The target was D-aminoacyl-tRNA deacylase from Euphyllophyta, an enzyme that removes D-amino acids from mischarged tRNAs; the sequence used may represent one domain of it. The site comprised its N-terminal strand, a neighbouring helix and nearby loops.

Target sequence: MRAVVQRVLSASVEVEGRIVSEIGAGILVLVGIHDSDVEADADYICRKVLNMRLFPNEQSGKAWDHSVMQRKFGVLLVSQFTLYGILKGNKPDFHAAMSPDQAKTFYALLVEKFRESYAADLVKGNAKTWF

The starting design was a 64-residue minibinder: GKKYYENIYLYFVKSDREEREAIRNVRQIVRALRSAGARVDVDIRKDDALVIATLNIEVDDDNQ

All structures and binding effects described here were computed, and none was measured.

In the starting model, the binder's first strand paired with the target's, binder Ile8 and Leu10 forming backbone hydrogen bonds with target Val5 and Ala3. On either side, binder Glu6 and Lys14 formed salt bridges with target Arg7 and Asp41, respectively. Binder Asp48 and Leu50 met the target helix at Tyr44. Each trial edited the best binder so far, termed the parent sequence.

Trial 1, p.Tyr9Phe/p.Ala49Leu, scored above the starting design and became the parent sequence. In the binder loop, Ala49 had only grazed target Tyr44, whereas Leu49 packed against it and hydrogen-bonded to it through the backbone. Binder position 9 rested on target Val4 with or without its hydroxyl. The larger nonpolar loop residue was the likelier contributor, although the edits were not separated.

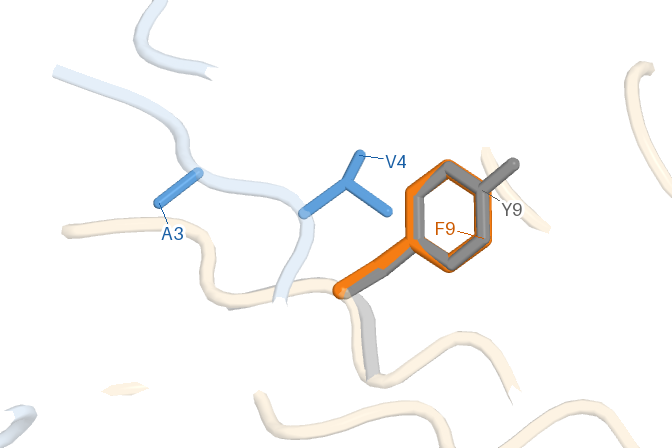
Edit p.Tyr9Phe beside target Ala3 and Val4, with the old side chain gray, the new one orange and target residues blue. The close-ups each come from a single predicted structure, whose polar contacts are dashed; a bond that most other predictions lack is treated as absent in the text.

In trial 2, p.Phe9Met/p.Tyr11His/p.Leu50Thr, predicted affinity fell. On the binder's third strand, Thr50 traded leucine's packing against target Tyr44 and Lys48 for a hydrogen bond to that tyrosine. Binder His11 still lay against target Arg2, but Met9 scarcely reached target Val4, and binder Phe12 stopped packing against target Met1. Reduced nonpolar contact plausibly outweighed the new bond.

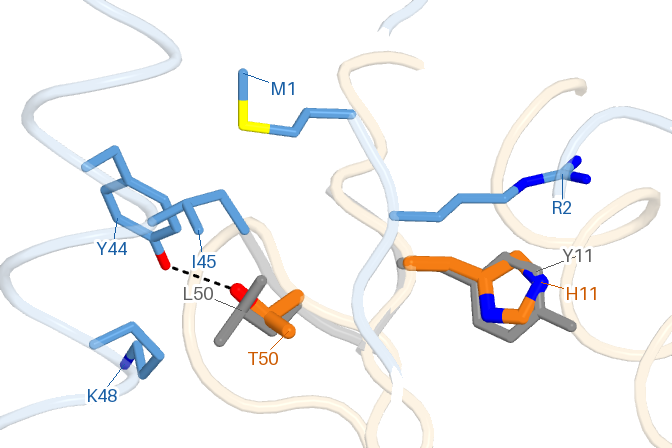
Edits p.Leu50Thr/p.Tyr11His with target Arg2, Tyr44 and Lys48.

Trial 3, p.Asp48His/p.Leu49Met, was predicted to diminish binding greatly. Both original loop residues had hydrogen-bonded to target Tyr44, and binder Leu49 had also packed against it. The variant could not be placed reliably, so the fate of those contacts was unknown.

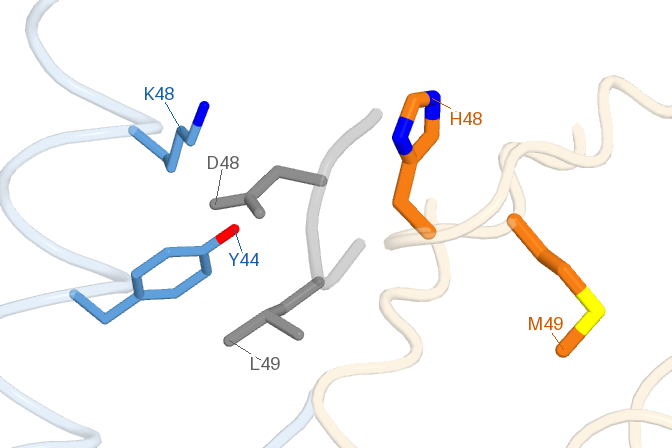
Edits p.Asp48His/p.Leu49Met, laid onto the parent pose, with target Tyr44 and Lys48.

The edits of trial 4, p.Glu6Val/p.Ile8Val/p.Leu50Ile, were expected to hurt. Valine at binder position 6 removed the charge that had paired with target Arg7. The other edits shortened a side chain lying against target Val5 and Trp64 and reshaped one against target Tyr44 and Lys48. No dependable pose emerged to distinguish these effects.

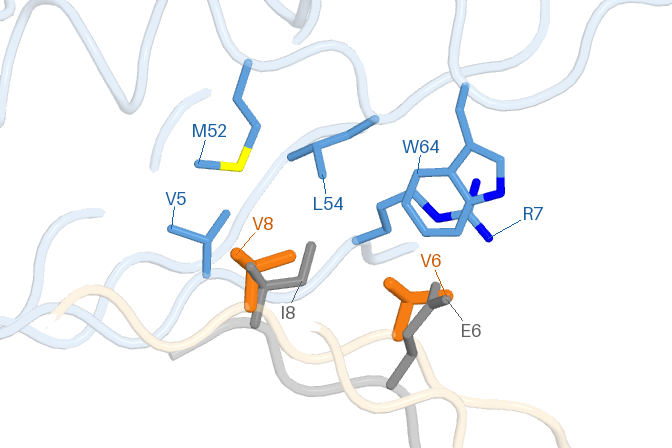
Edits p.Ile8Val/p.Glu6Val with target Val5, Arg7 and Trp64.

Trial 5, p.Glu6Gln/p.Leu49Met, scored below the parent sequence. Binder Gln6 stayed against target Trp64 but, being neutral, could not form the salt bridge to target Arg7. Binder Met49 only brushed target Tyr44, giving up both the packing and the backbone hydrogen bond of leucine. Either loss could have accounted for the decline.

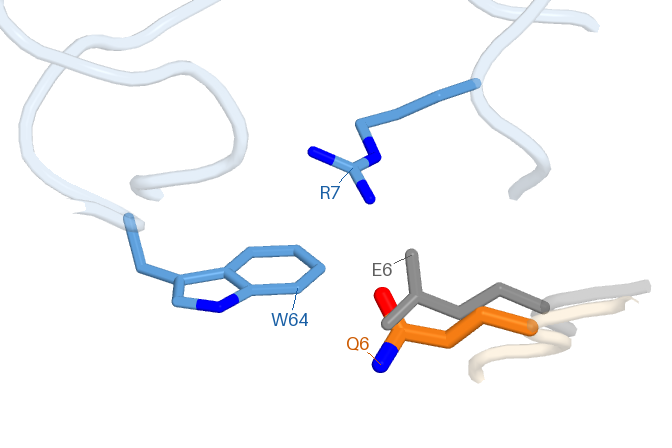
Edit p.Glu6Gln with target Arg7 and Trp64.

With p.Ile8Gln/p.Phe9Leu/p.Phe12Tyr in trial 6, predicted affinity was essentially unchanged, and the parent sequence was retained. Binder Gln8 preserved the backbone pairing with target Val5 and lay against target Met52 and Leu54 instead of Trp64. Binder Leu9 had little contact with target Val4, while Tyr12 added a hydrogen bond to target Asp41 and packing against target Ile45. Gains and losses may have cancelled.

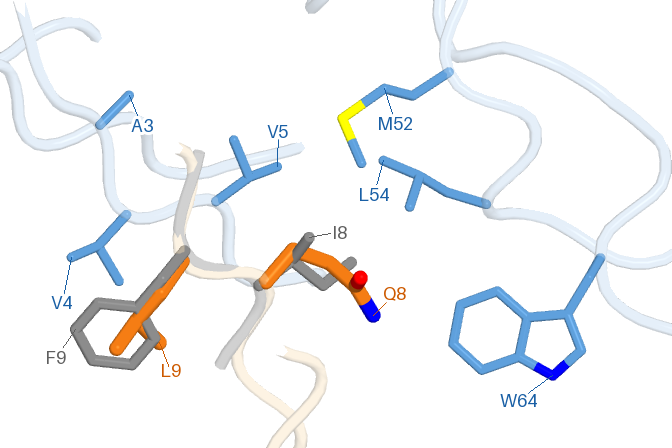
Edits p.Ile8Gln/p.Phe9Leu with target Val4, Val5, Met52, Leu54 and Trp64.

Trial 7 introduced p.Asn25Tyr/p.Asp47Glu, and predicted affinity fell. Asp47, on the binder's second strand, had formed a salt bridge with target Lys48; glutamate lost it and merely skimmed target Tyr44. Because the charge was conserved, side-chain length appeared to matter for this pairing. In the binder helix, Tyr25 gave up only marginal contacts with target Arg2 and Gly85.

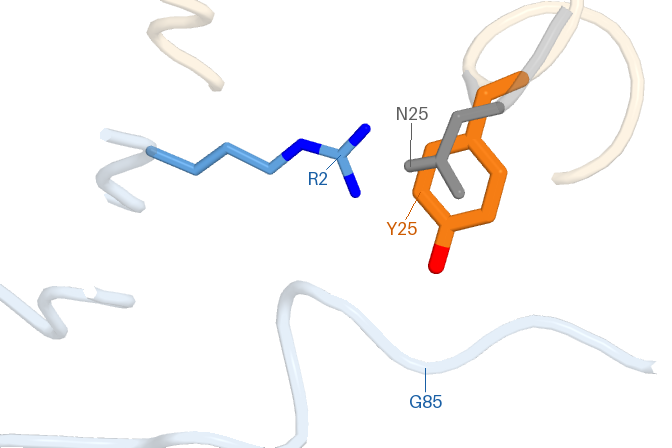
Edit p.Asn25Tyr with target Arg2 and Gly85.

Trial 8, p.Phe12Leu/p.Arg17Glu/p.Asp41Ser, scored far above the parent sequence, and all three edits were carried forward. Binder Leu12 kept the backbone hydrogen bond to target Met1 and the packing against target Met1, Asp41 and Tyr44, and additionally reached target Ile45. A branched aliphatic side chain may have fitted this junction with the helix better than a ring. Binder positions 17 and 41 had no persistent target contact before or after, but their altered charges could have acted indirectly, so leucine could not be given sole credit.

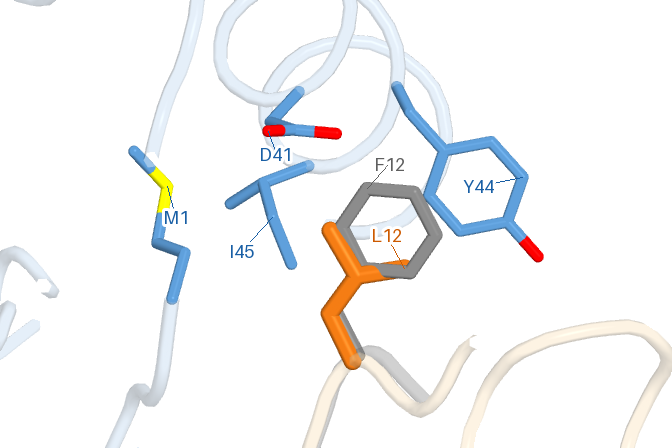
Edit p.Phe12Leu with target Met1, Asp41, Tyr44 and Ile45.

Trial 9, p.Phe9Tyr/p.Glu21Arg, scored about level with the new parent sequence and was not adopted. Either aromatic ring at binder position 9 covered target Val4, suggesting that the hydroxyl mattered little. In the binder helix, Arg21 lost only the faint contact that glutamate had made with target Arg2.

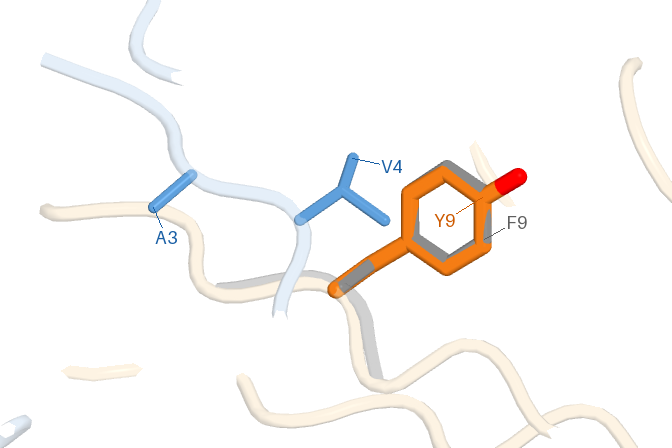
Edit p.Phe9Tyr with target Ala3 and Val4.

In trial 10, p.Glu6Gln/p.Asp48Phe, predicted affinity fell sharply. The edits removed two binder carboxylates, one paired with target Arg7 and the other hydrogen-bonded to target Tyr44. Polar anchoring may thus have weakened in two separate regions, although the variant's placement was too uncertain to show this.

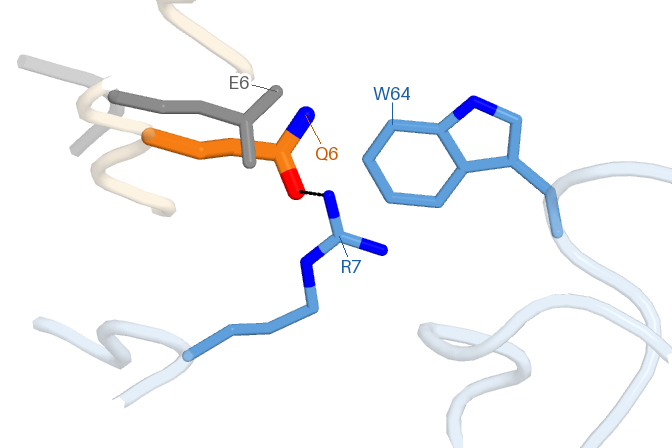
Edit p.Glu6Gln beside target Arg7 and Trp64.

Trial 11, p.Asn25His/p.Arg31Lys, was expected neither to help nor to hurt, and the parent sequence stood. Both positions lay in the binder helix, where His25 made only glancing contact with target Arg2 and Leu83, and neither side chain at position 31 engaged the target steadily. Binder Asn7 ceased packing against target Gln6, with no evident cost.

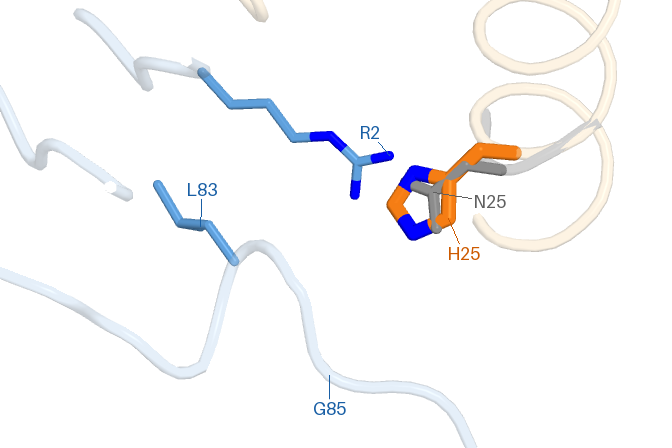
Edit p.Asn25His with target Arg2, Leu83 and Gly85.

For trial 12, p.Glu6Asn/p.Lys14Leu was predicted to diminish binding substantially. Binder Asn6 retained contact with target Trp64 but not the salt bridge to target Arg7, and binder Leu14 offered nothing in place of the salt bridge to target Asp41. Between them, binder Asn7 lost its hydrogen bond and packing with target Gln6, and binder Leu10 its packing with target Ala3. The flanking charge pairs may therefore have helped seat the whole strand.

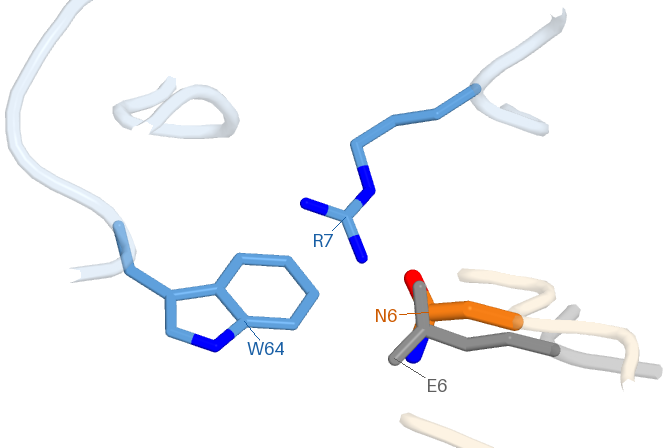
Edit p.Glu6Asn with target Arg7 and Trp64.

Trial 13, p.Lys14Arg/p.Asp47Gln/p.Asp48Phe, scored far below the parent sequence. Binder Arg14 maintained the salt bridge to target Asp41, whereas Gln47 reduced the one with target Lys48 to a hydrogen bond. Binder Phe48 could not reproduce aspartate's hydrogen bond and hardly met target Tyr44, and neighbouring Leu49 also lost its hold on that tyrosine. Disruption around this loop seemed the likeliest cause.

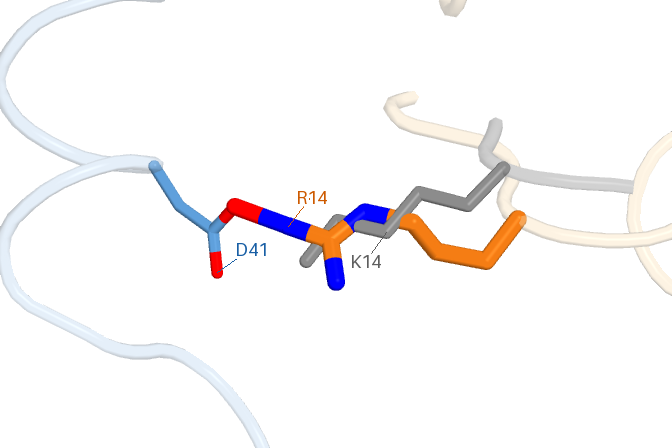
Edit p.Lys14Arg with target Asp41.

The pair in trial 14, p.Asp48Asn/p.Leu50Gln, was expected to hurt considerably. Although similar to aspartate in shape, binder Asn48 made no lasting target contact, hinting that the carboxylate itself mattered. Binder Gln50 packed against and hydrogen-bonded to target Tyr44 but left target Lys48. The effects extended to binder Leu10, whose packing shifted from target Ala3 and Met52 to Ile45.

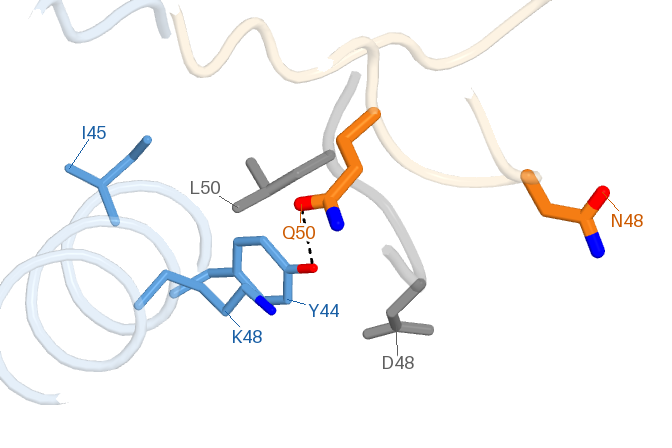
Edits p.Leu50Gln/p.Asp48Asn with target Tyr44, Ile45 and Lys48.

After p.Glu6Asp/p.Leu10Met/p.Glu21Leu in trial 15, predicted affinity fell. The shorter binder Asp6 still paired with target Arg7 but no longer lay against target Trp64. Binder Met10 kept its backbone bond to target Ala3 and its contact with target Met52, while its side chain exchanged target Ala3 for Lys48 and Val49. Binder Leu21 had no steady partner. Keeping the charge and strand pairing was apparently insufficient in this combination.

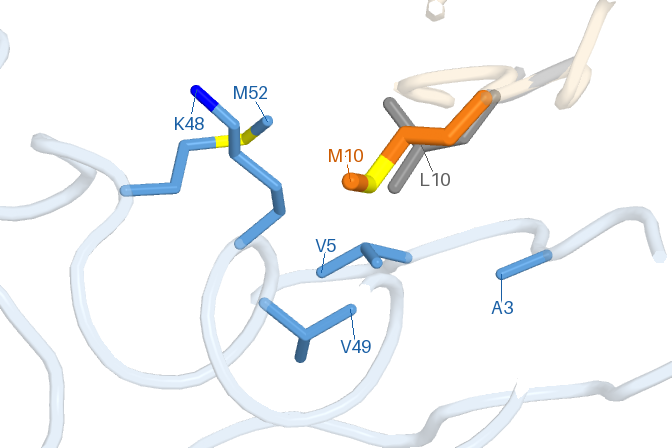
Edit p.Leu10Met with target Ala3, Lys48, Val49 and Met52.

Trial 16, p.Glu6Val/p.Leu10Glu/p.Glu21Leu, was predicted to diminish binding severely. Binder Val6 touched target Trp64 without pairing with target Arg7, and binder Leu21 again lacked a stable contact. Binder Glu10 retained its backbone bond but lost packing against target Ala3, and its charge probably suited the nonpolar surface at target Met52 poorly. New contact between binder Ile8 and target Leu54 did not compensate.

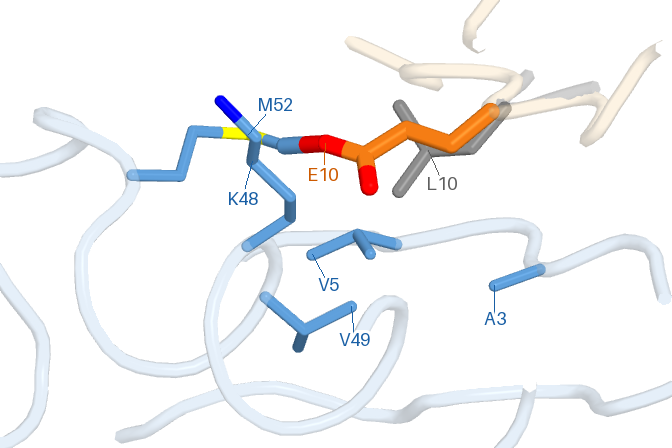
Edit p.Leu10Glu with target Ala3, Val5, Val49 and Met52.

In trial 17, p.Leu49Ile/p.Leu50Ile scored far below the parent sequence. Both binder leucines had packed against target Tyr44, and the second also against target Lys48. Isoleucine is similarly hydrophobic but branches closer to the backbone, so shape or local conformation may have been responsible. Without a trustworthy pose, the contacts could not settle this.

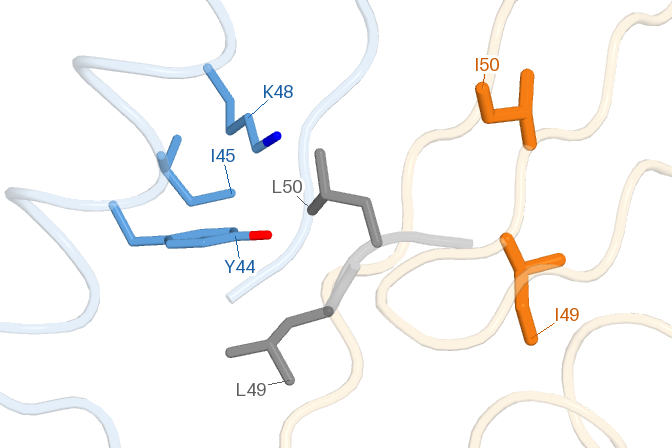
Edits p.Leu50Ile/p.Leu49Ile, laid onto the parent pose, with target Tyr44, Ile45 and Lys48.

Trial 18 combined p.Glu6Val/p.Asp48Met, and predicted affinity fell steeply. Nonpolar side chains replaced the binder acids that had engaged target Arg7 and Tyr44. The modelled arrangement was unreliable, but neither replacement had the chemistry to stand in for a carboxylate.

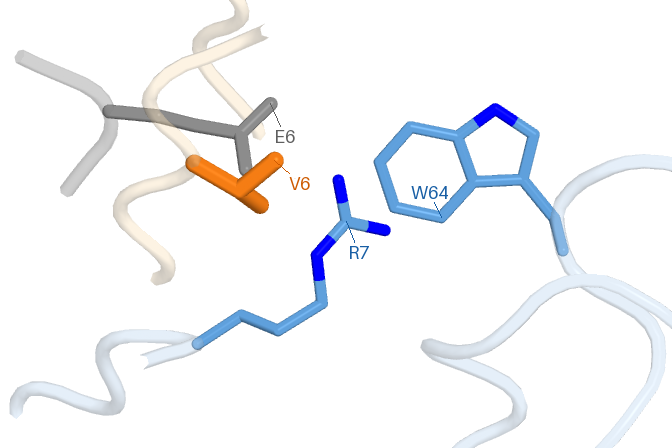
Edit p.Glu6Val with target Arg7 and Trp64.

Trial 19, p.Lys14Ile/p.Asp48Tyr, was expected to hurt greatly. Binder Ile14 lacked the positive charge that had paired with target Asp41, and Tyr48 put a bulky ring where a small acid had bonded to target Tyr44. Both were plausible liabilities, though no convincing placement of the variant was obtained.

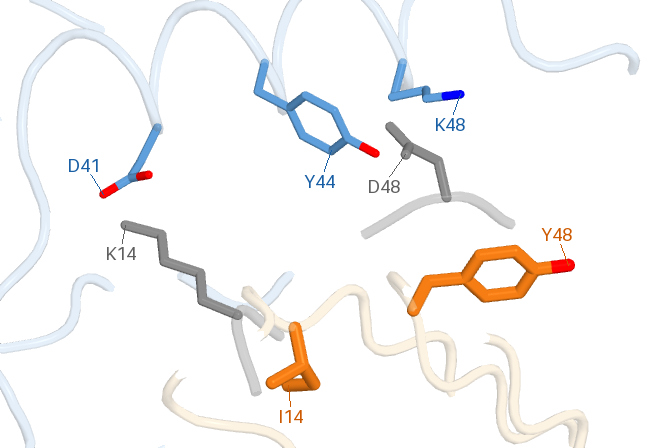
Edits p.Asp48Tyr/p.Lys14Ile, laid onto the parent pose, with target Asp41, Tyr44 and Lys48.

The best design overall arose in trial 8 and carried p.Tyr9Phe/p.Phe12Leu/p.Arg17Glu/p.Asp41Ser/p.Ala49Leu. It scored far above the starting design, and its interface was predicted with confidence.

Final sequence: GKKYYENIFLYLVKSDEEEREAIRNVRQIVRALRSAGARVSVDIRKDDLLVIATLNIEVDDDNQ

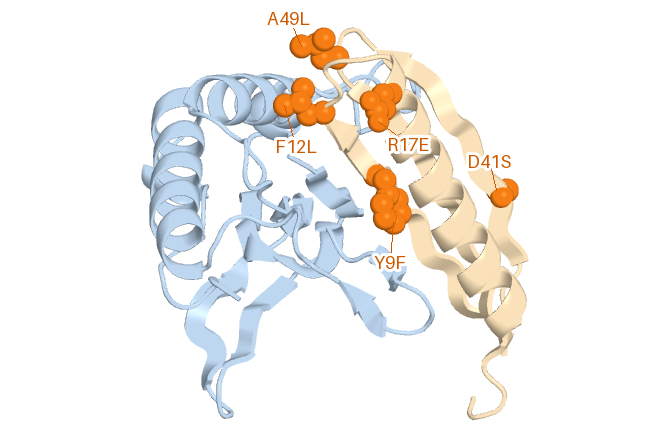
The final complex, with the target pale blue, the binder pale orange and side chains that differ from the start shown as orange spheres.

Overall, the predictions favored a binder strand whose positions 8, 10 and 12 paired through the backbone with target Val5, Ala3 and Met1. The best design presented isoleucine at 8 and leucines at 10 and 12, and either phenylalanine or tyrosine at 9 covered target Val4. Complementary charges flanked this segment: binder Glu6 reached both target Arg7 and Trp64, and a basic residue at binder position 14 paired with target Asp41. At the target helix, the predictions favored binder Asp47 opposite target Lys48, with binder Asp48, Leu49 and Leu50 gathered around target Tyr44.

The predictions most consistently disfavored replacing binder Asp48, as every variant lacking it scored far below its parent sequence. They also argued against altering binder Glu6 or Asp47, making position 14 nonpolar, placing an acid at 10, or exchanging the leucines at 49 and 50, even for similarly hydrophobic residues. Because every trial combined edits, these preferences were inferred from recurring patterns and modelled contacts, and none was established in isolation.